The target is guanyl-specific ribonuclease Pc.

Target sequence: ACAATCGSVCYTSSAISAAQEAGYDLYSANDDVSNYPHEYRNYEGFDFPVSGTYYEFPILRSGAVYSGNSPGADRVVFNGNDQLAGVITHTGASGNNFVACD

Starting minibinder sequence: RLPRRQQRVLERYRVRLYREARRNPRRAGITRAELDDRAEWFIRDYFAQNPDDETEDVEPLLR

In silico complex, binder last:
Amino acid sequence: ACAATCGSVCYTSSAISAAQEAGYDLYSANDDVSNYPHEYRNYEGFDFPVSGTYYEFPILRSGAVYSGNSPGADRVVFNGNDQLAGVITHTGASGNNFVACD
Amino acid sequence: RLPRRQQRVLERYRVRLYREARRNPRRAGITRAELDDRAEWFIRDYFAQNPDDETEDVEPLLR
């Protein structure tokens, strides 16, 4: 079952957790891959269930953990306490904006 | 891996996003890293969907 659907792409809860873990491990080590993770300021105004400073990290349709090169359209968003805020995507958004994945 | 023409478009688009963000109070404090993510994805997606487009004009892309 899909824990999030970005456009037509289904992400399982295990895929989301793997991307979040990779992103948070880099964040907590004060490290990055190609400038991911980095702060996501929530300019789109998503109603995330957790508070704090948010960070975005790519989640890949292939199921692989992002390790550089193309980040694709989809991002997991987590806070500084390793809480999942949500999954967002450029797919279906106007211009360079994000929309929430379902 | 963008062709040189498309890389030039990306760089011009990025500069425009930085300028627009400074002018928009709703975008106050947006980081360069976030703007770079938005610019790179959009431009790569545009040329993936329009592989034969040889434009170097960023104005239509800002609308």

All structures and shifts in binding described here are predicted rather than measured.

Consider R26Q+E34F. Relative to the starting design, which is the first baseline, predicted affinity is greatly lowered. In the baseline, binder Glu34 on helix 2 rests against target Tyr40 and hydrogen-bonds to the backbone of target Arg41, while binder Arg26 only grazes target Tyr43. The candidate cannot be placed reliably on the target. Phenylalanine's inability to make that hydrogen bond is a plausible cause, although the two changes are not separated.

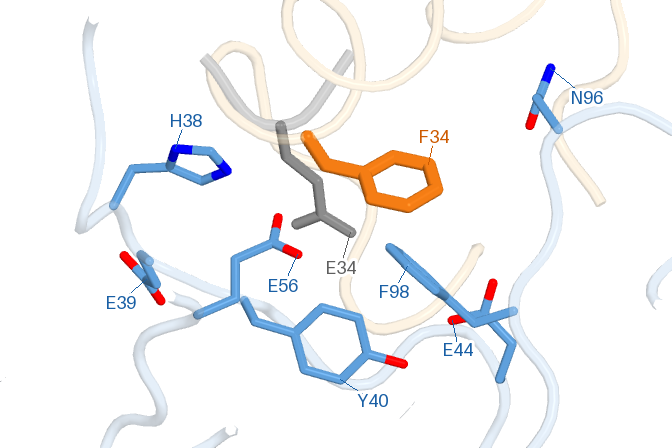
E34F laid onto the baseline pose, with the old side chain gray, the new one orange and target residues, including His38, Glu39 and Tyr40, blue. These views use one predicted model apiece and draw its polar contacts as dashes; a bond that most other predictions lack is treated as absent in the text.

When introduced into the binder, E34I+R38Y is predicted to impair binding severely. Besides Glu34, it replaces binder Arg38, which forms a salt bridge with target Glu44, hydrogen-bonds to the backbone of target Asn96 and lies against target Asn96 and Phe98. No dependable binding mode emerges, perhaps because helix 2 gives up two polar anchors at once.

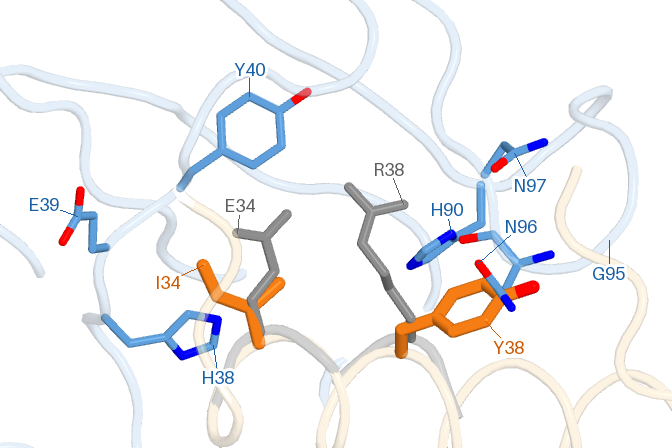
E34I+R38Y laid onto the baseline pose, near target Tyr40 and Asn96.

Computationally, the binder carrying G29R+I30M binds more favorably than the baseline. Binder Gly29 scarcely reaches target Arg41 and Tyr43, whereas Arg29 makes a backbone hydrogen bond to that arginine, as binder Ala28 loses one. Binder Met30 still leans on target Tyr43 but lacks the backbone bond of Ile30. Nearby, binder Arg26, Arg27 and Thr31 gain contacts with target Tyr43, Asn96 and Arg41, respectively, suggesting a better-seated loop. This candidate becomes the baseline.

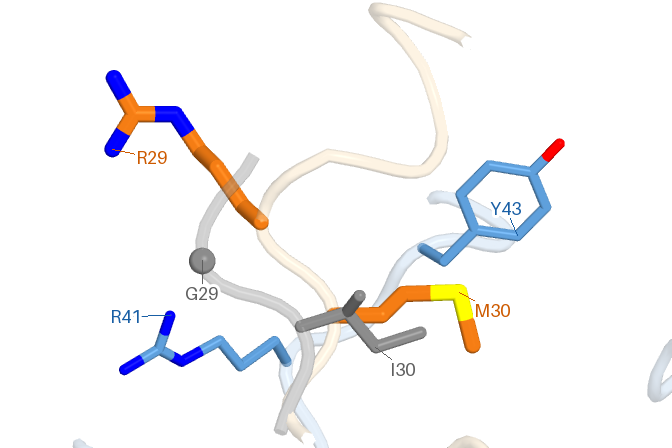
G29R+I30M beside target Arg41 and Tyr43.

Judged against that baseline, the R27T+M30I+R63Q candidate's modelled hold on the target is much firmer. Binder Arg63 has no lasting contact, but Gln63 hydrogen-bonds to target Ser94 and Asn97. Binder Pro60 now meets target Gly95, and binder Leu61 gains a backbone bond to target Asn96. Binder Thr27 and the restored Ile30 both lie against target Tyr43, though the hydrogen bonds of binder Arg27 are gone. Securing the C-terminal tail may outweigh that loss. All three changes pass into the new baseline.

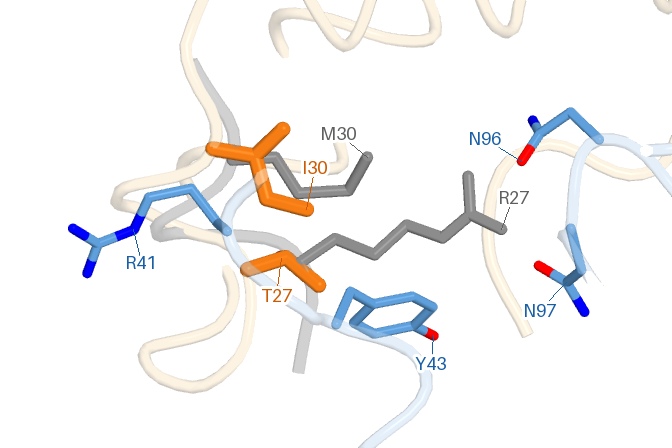
R27T+M30I with target Arg41, Tyr43, Asn96 and Asn97.

If we introduce R38L+W41Q, the prediction is far looser binding. Leucine cannot reproduce the salt bridge of binder Arg38, and glutamine lacks the broad ring that binder Trp41 sets against target Ala73 and His90. Either loss could explain why no trustworthy complex is obtained.

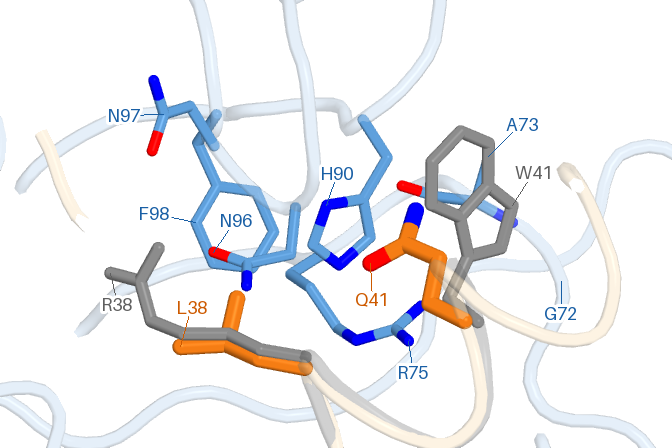
R38L+W41Q laid onto the baseline pose, near target Ala73, His90, Asn96 and Phe98.

Consider D37I+P60A+L61Q. Computed affinity falls far below the baseline. Binder Asp37 pairs its charge with target Arg75 and hydrogen-bonds to target Tyr36 and His90, whereas Ile37 merely sits against target Asn35, Tyr36 and His38. In the tail, binder Ala60 and Gln61 lose the contact with target Gly95 and the backbone bond to target Asn96. Removing a negative charge near target Glu56 apparently does not compensate.

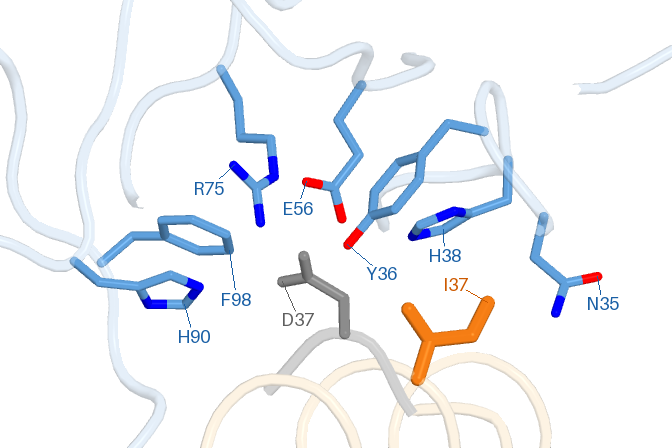
D37I among target Tyr36, His38, Glu56, Arg75 and His90.

Introduced into the baseline, Y13R+T27S+D36E is expected to weaken binding sharply. Beforehand, binder Tyr13 on helix 1 hydrogen-bonds to target Asn96, binder Thr27 touches target Tyr43, and binder Asp36 only skims target Asn35. The candidate has no reliable pose, so losing the tyrosine's bond or the threonine's methyl group is only a possible explanation.

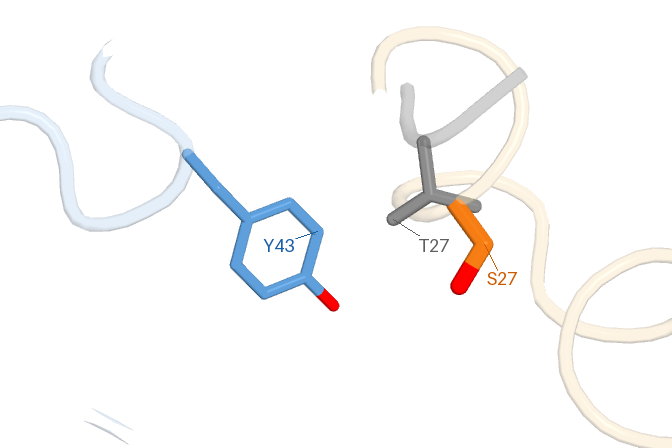
T27S next to target Tyr43.

In the computation, the binder carrying R29W+E34S+R38F binds much less favorably than the baseline. Binder Arg29 lies against target Arg41, so tryptophan would remove a pairing of like charges. However, serine is probably too short to stand in for binder Glu34, and phenylalanine offers no charge to target Glu44. The new contacts are unknown because no convincing arrangement is found.

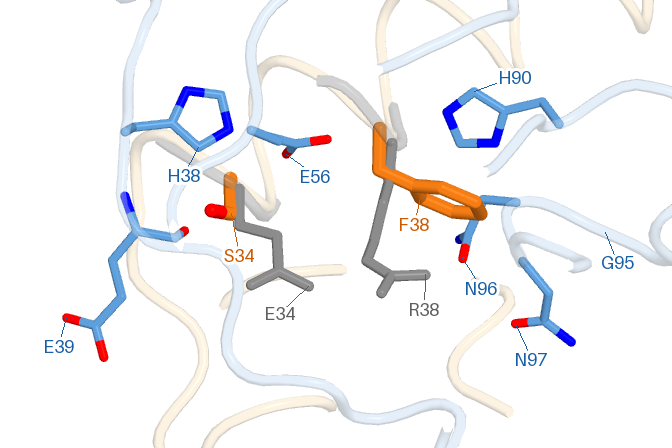
E34S+R38F laid onto the baseline pose, near target His38, Glu39 and Asn96.

Against the baseline, the R29W+L61Y candidate's predicted grip is far looser. The local contacts do not explain this. Binder Trp29 meets target Arg41 without charge repulsion, and binder Tyr61 keeps the backbone bond to target Asn96 while touching target Ser94 and Gly95. The cost may lie elsewhere, as binder Asp37, Pro60 and Gln63 lose interactions with target His90, Gly95 and Ser94, respectively.

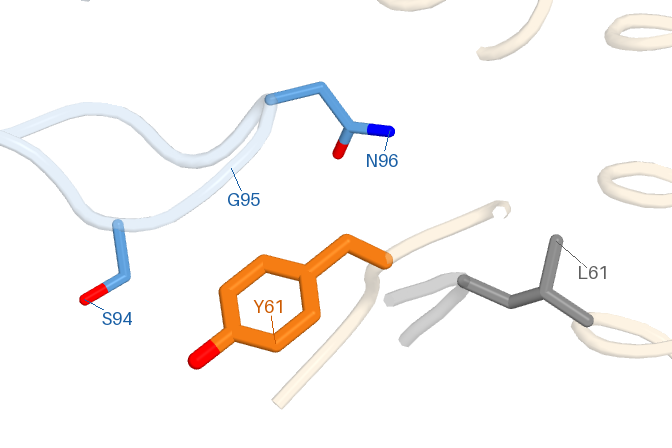
L61Y alongside target Ser94, Gly95 and Asn96.

If we introduce D37K+F42I, modelled binding becomes much weaker. Lysine puts a positive charge where binder Asp37 pairs with target Arg75, and isoleucine removes the ring that binder Phe42, on helix 2, lays over target Gly95 and Asn96. Repulsion and poorer packing are plausible, but there is no credible pose in which to check them.

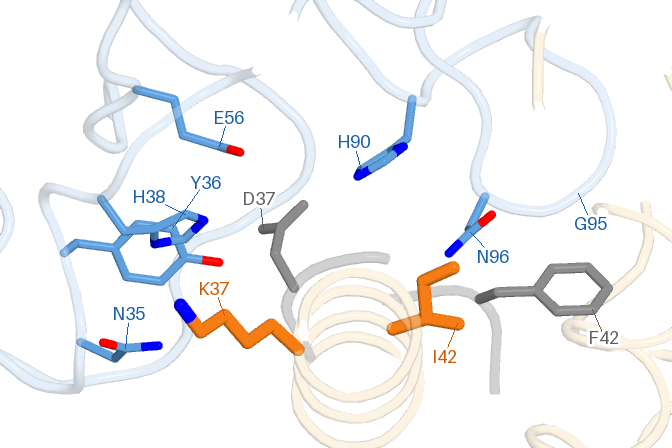
D37K+F42I with target Tyr36, His90, Gly95 and Asn96.

Consider R26Y+D37Y. Expected affinity drops steeply relative to the baseline. There, binder Arg26 both hydrogen-bonds to target Tyr43 and rests on it, while the small carboxylate of binder Asp37 serves three polar partners. A bulky, neutral tyrosine seems ill suited to the latter role, although the candidate's placement is too uncertain to assign blame.

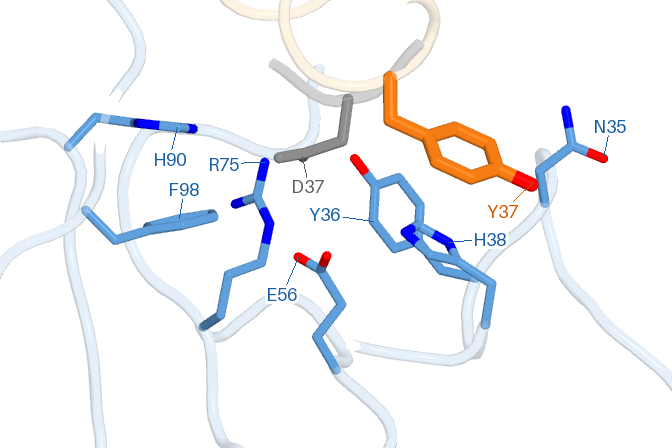
D37Y among target Tyr36, His38, Arg75 and His90.

When made in this binder, T27I+E34N greatly impairs predicted binding. Neither new residue keeps a steady contact, so their links to target Tyr43, Tyr40 and the Arg41 backbone vanish. The binder also shifts, and its Asp37 and Leu61 lose hydrogen bonds to target His90 and Asn96. One or both original residues may therefore help to position the whole interface.

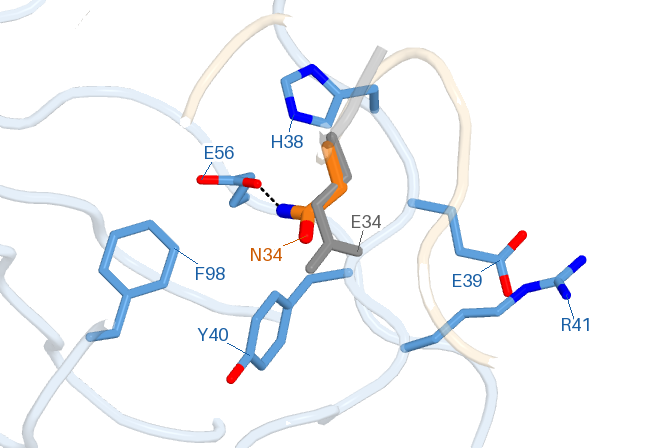
E34N near target Glu39, Tyr40 and Arg41.

Computationally, the binder carrying F42R+Q63R compares very unfavorably with the baseline. Binder Arg42 still touches target Gly95 but no longer Asn96, and binder Arg63 forfeits the hydrogen bonds to target Ser94 and Asn97. Binder Pro60 and Leu61 lose their contacts too. These interactions first appeared together with Gln63, which suggests that glutamine helps hold the tail in place.

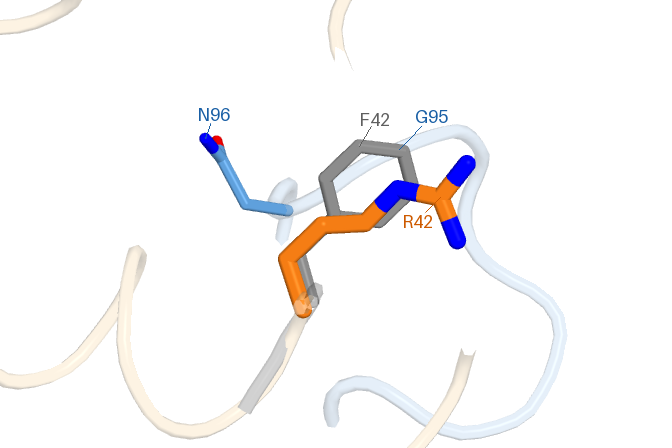
F42R beside target Gly95 and Asn96.

Judged against the baseline, the R26L+R38G candidate's computed hold is much looser. Leucine cannot supply a side-chain hydrogen bond to target Tyr43. Glycine removes the entire side chain that reaches target Glu44, Asn96 and Phe98, and may also destabilize helix 2. No well-defined complex results.

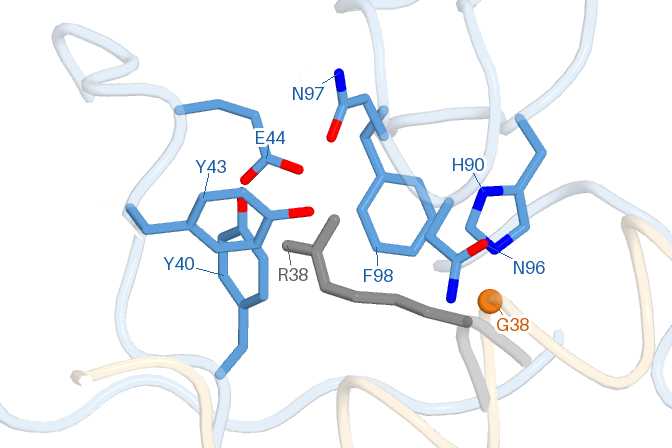
R38G with target Glu44, Asn96 and Phe98.

If we introduce L61S+Q63M, we see far weaker predicted binding. Binder Ser61 only brushes target Gly95 and Asn96, binder Met63 lies against target Tyr43 instead of bonding to target Ser94 and Asn97, and binder Pro60 loses its packing. Since both changes are confined to the tail, this segment appears important in its own right.

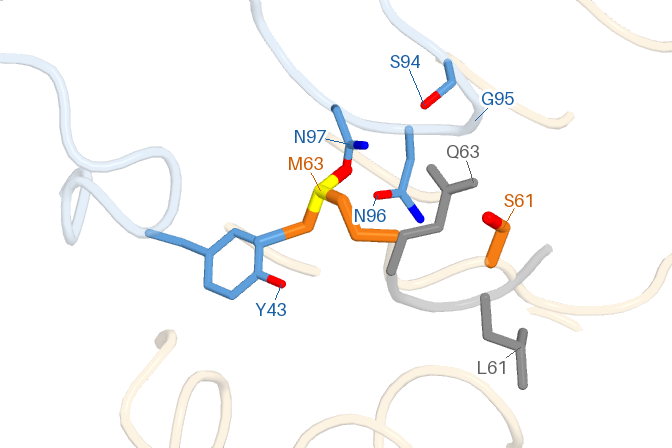
L61S+Q63M with target Tyr43 and Ser94 through Asn97.

Consider R26K+W41F. Relative to the baseline, modelled affinity is lowered. Binder Lys26 keeps the charge but loses the hydrogen bond to target Tyr43 and hardly reaches it. Binder Phe41 retains contact with target Ala73 and His90 and adds target Gly72. The similarity of old and new side chains may explain why this setback is milder than the others.

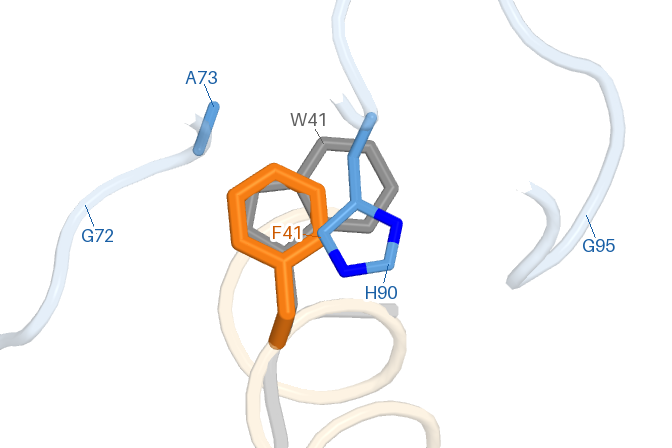
W41F against target Gly72, Ala73 and His90.

The best design overall carries R27T+G29R+R63Q relative to the starting binder and is predicted to bind far better, with a confidently modelled interface.

Final sequence: RLPRRQQRVLERYRVRLYREARRNPRTARITRAELDDRAEWFIRDYFAQNPDDETEDVEPLLQ

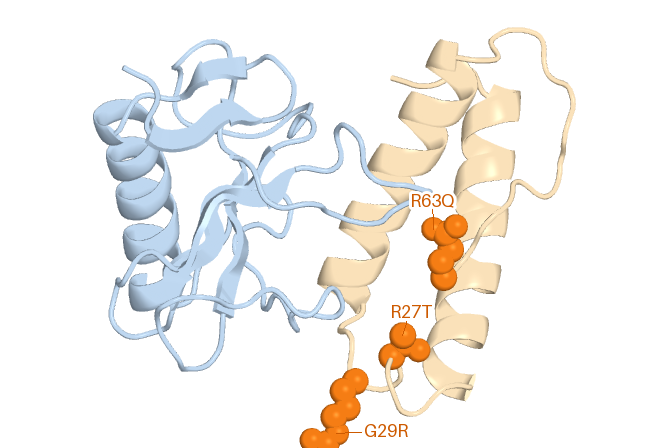
The final complex, with the target pale blue, the binder pale orange and side chains that differ from the start shown as orange spheres.

The predictions favor a binder whose helix 2 combines charged anchors with aromatic packing. Binder Glu34 reaches the backbone of target Arg41, binder Asp37 engages target Tyr36, Arg75 and His90, and binder Arg38 pairs with target Glu44. Binder Trp41 and Phe42 supply rings for the surfaces around target His90 and Gly95, while binder Tyr13 adds a hydrogen bond to target Asn96 from helix 1.

In the binder's loop, the preferred combination is Arg26, Thr27 and Ile30 around target Tyr43, with binder Arg29 accepted beside target Arg41 despite their like charges. In its tail, Pro60, Leu61 and a neutral, hydrogen-bonding Gln63 suit the target loop from Ser94 to Asn97.

The predictions disfavor candidates that replace the charged anchors, shrink or remove the aromatic rings, or disturb the tail, even when a new side chain gains local contacts. Because every candidate combines several changes, these preferences for individual positions remain inferences.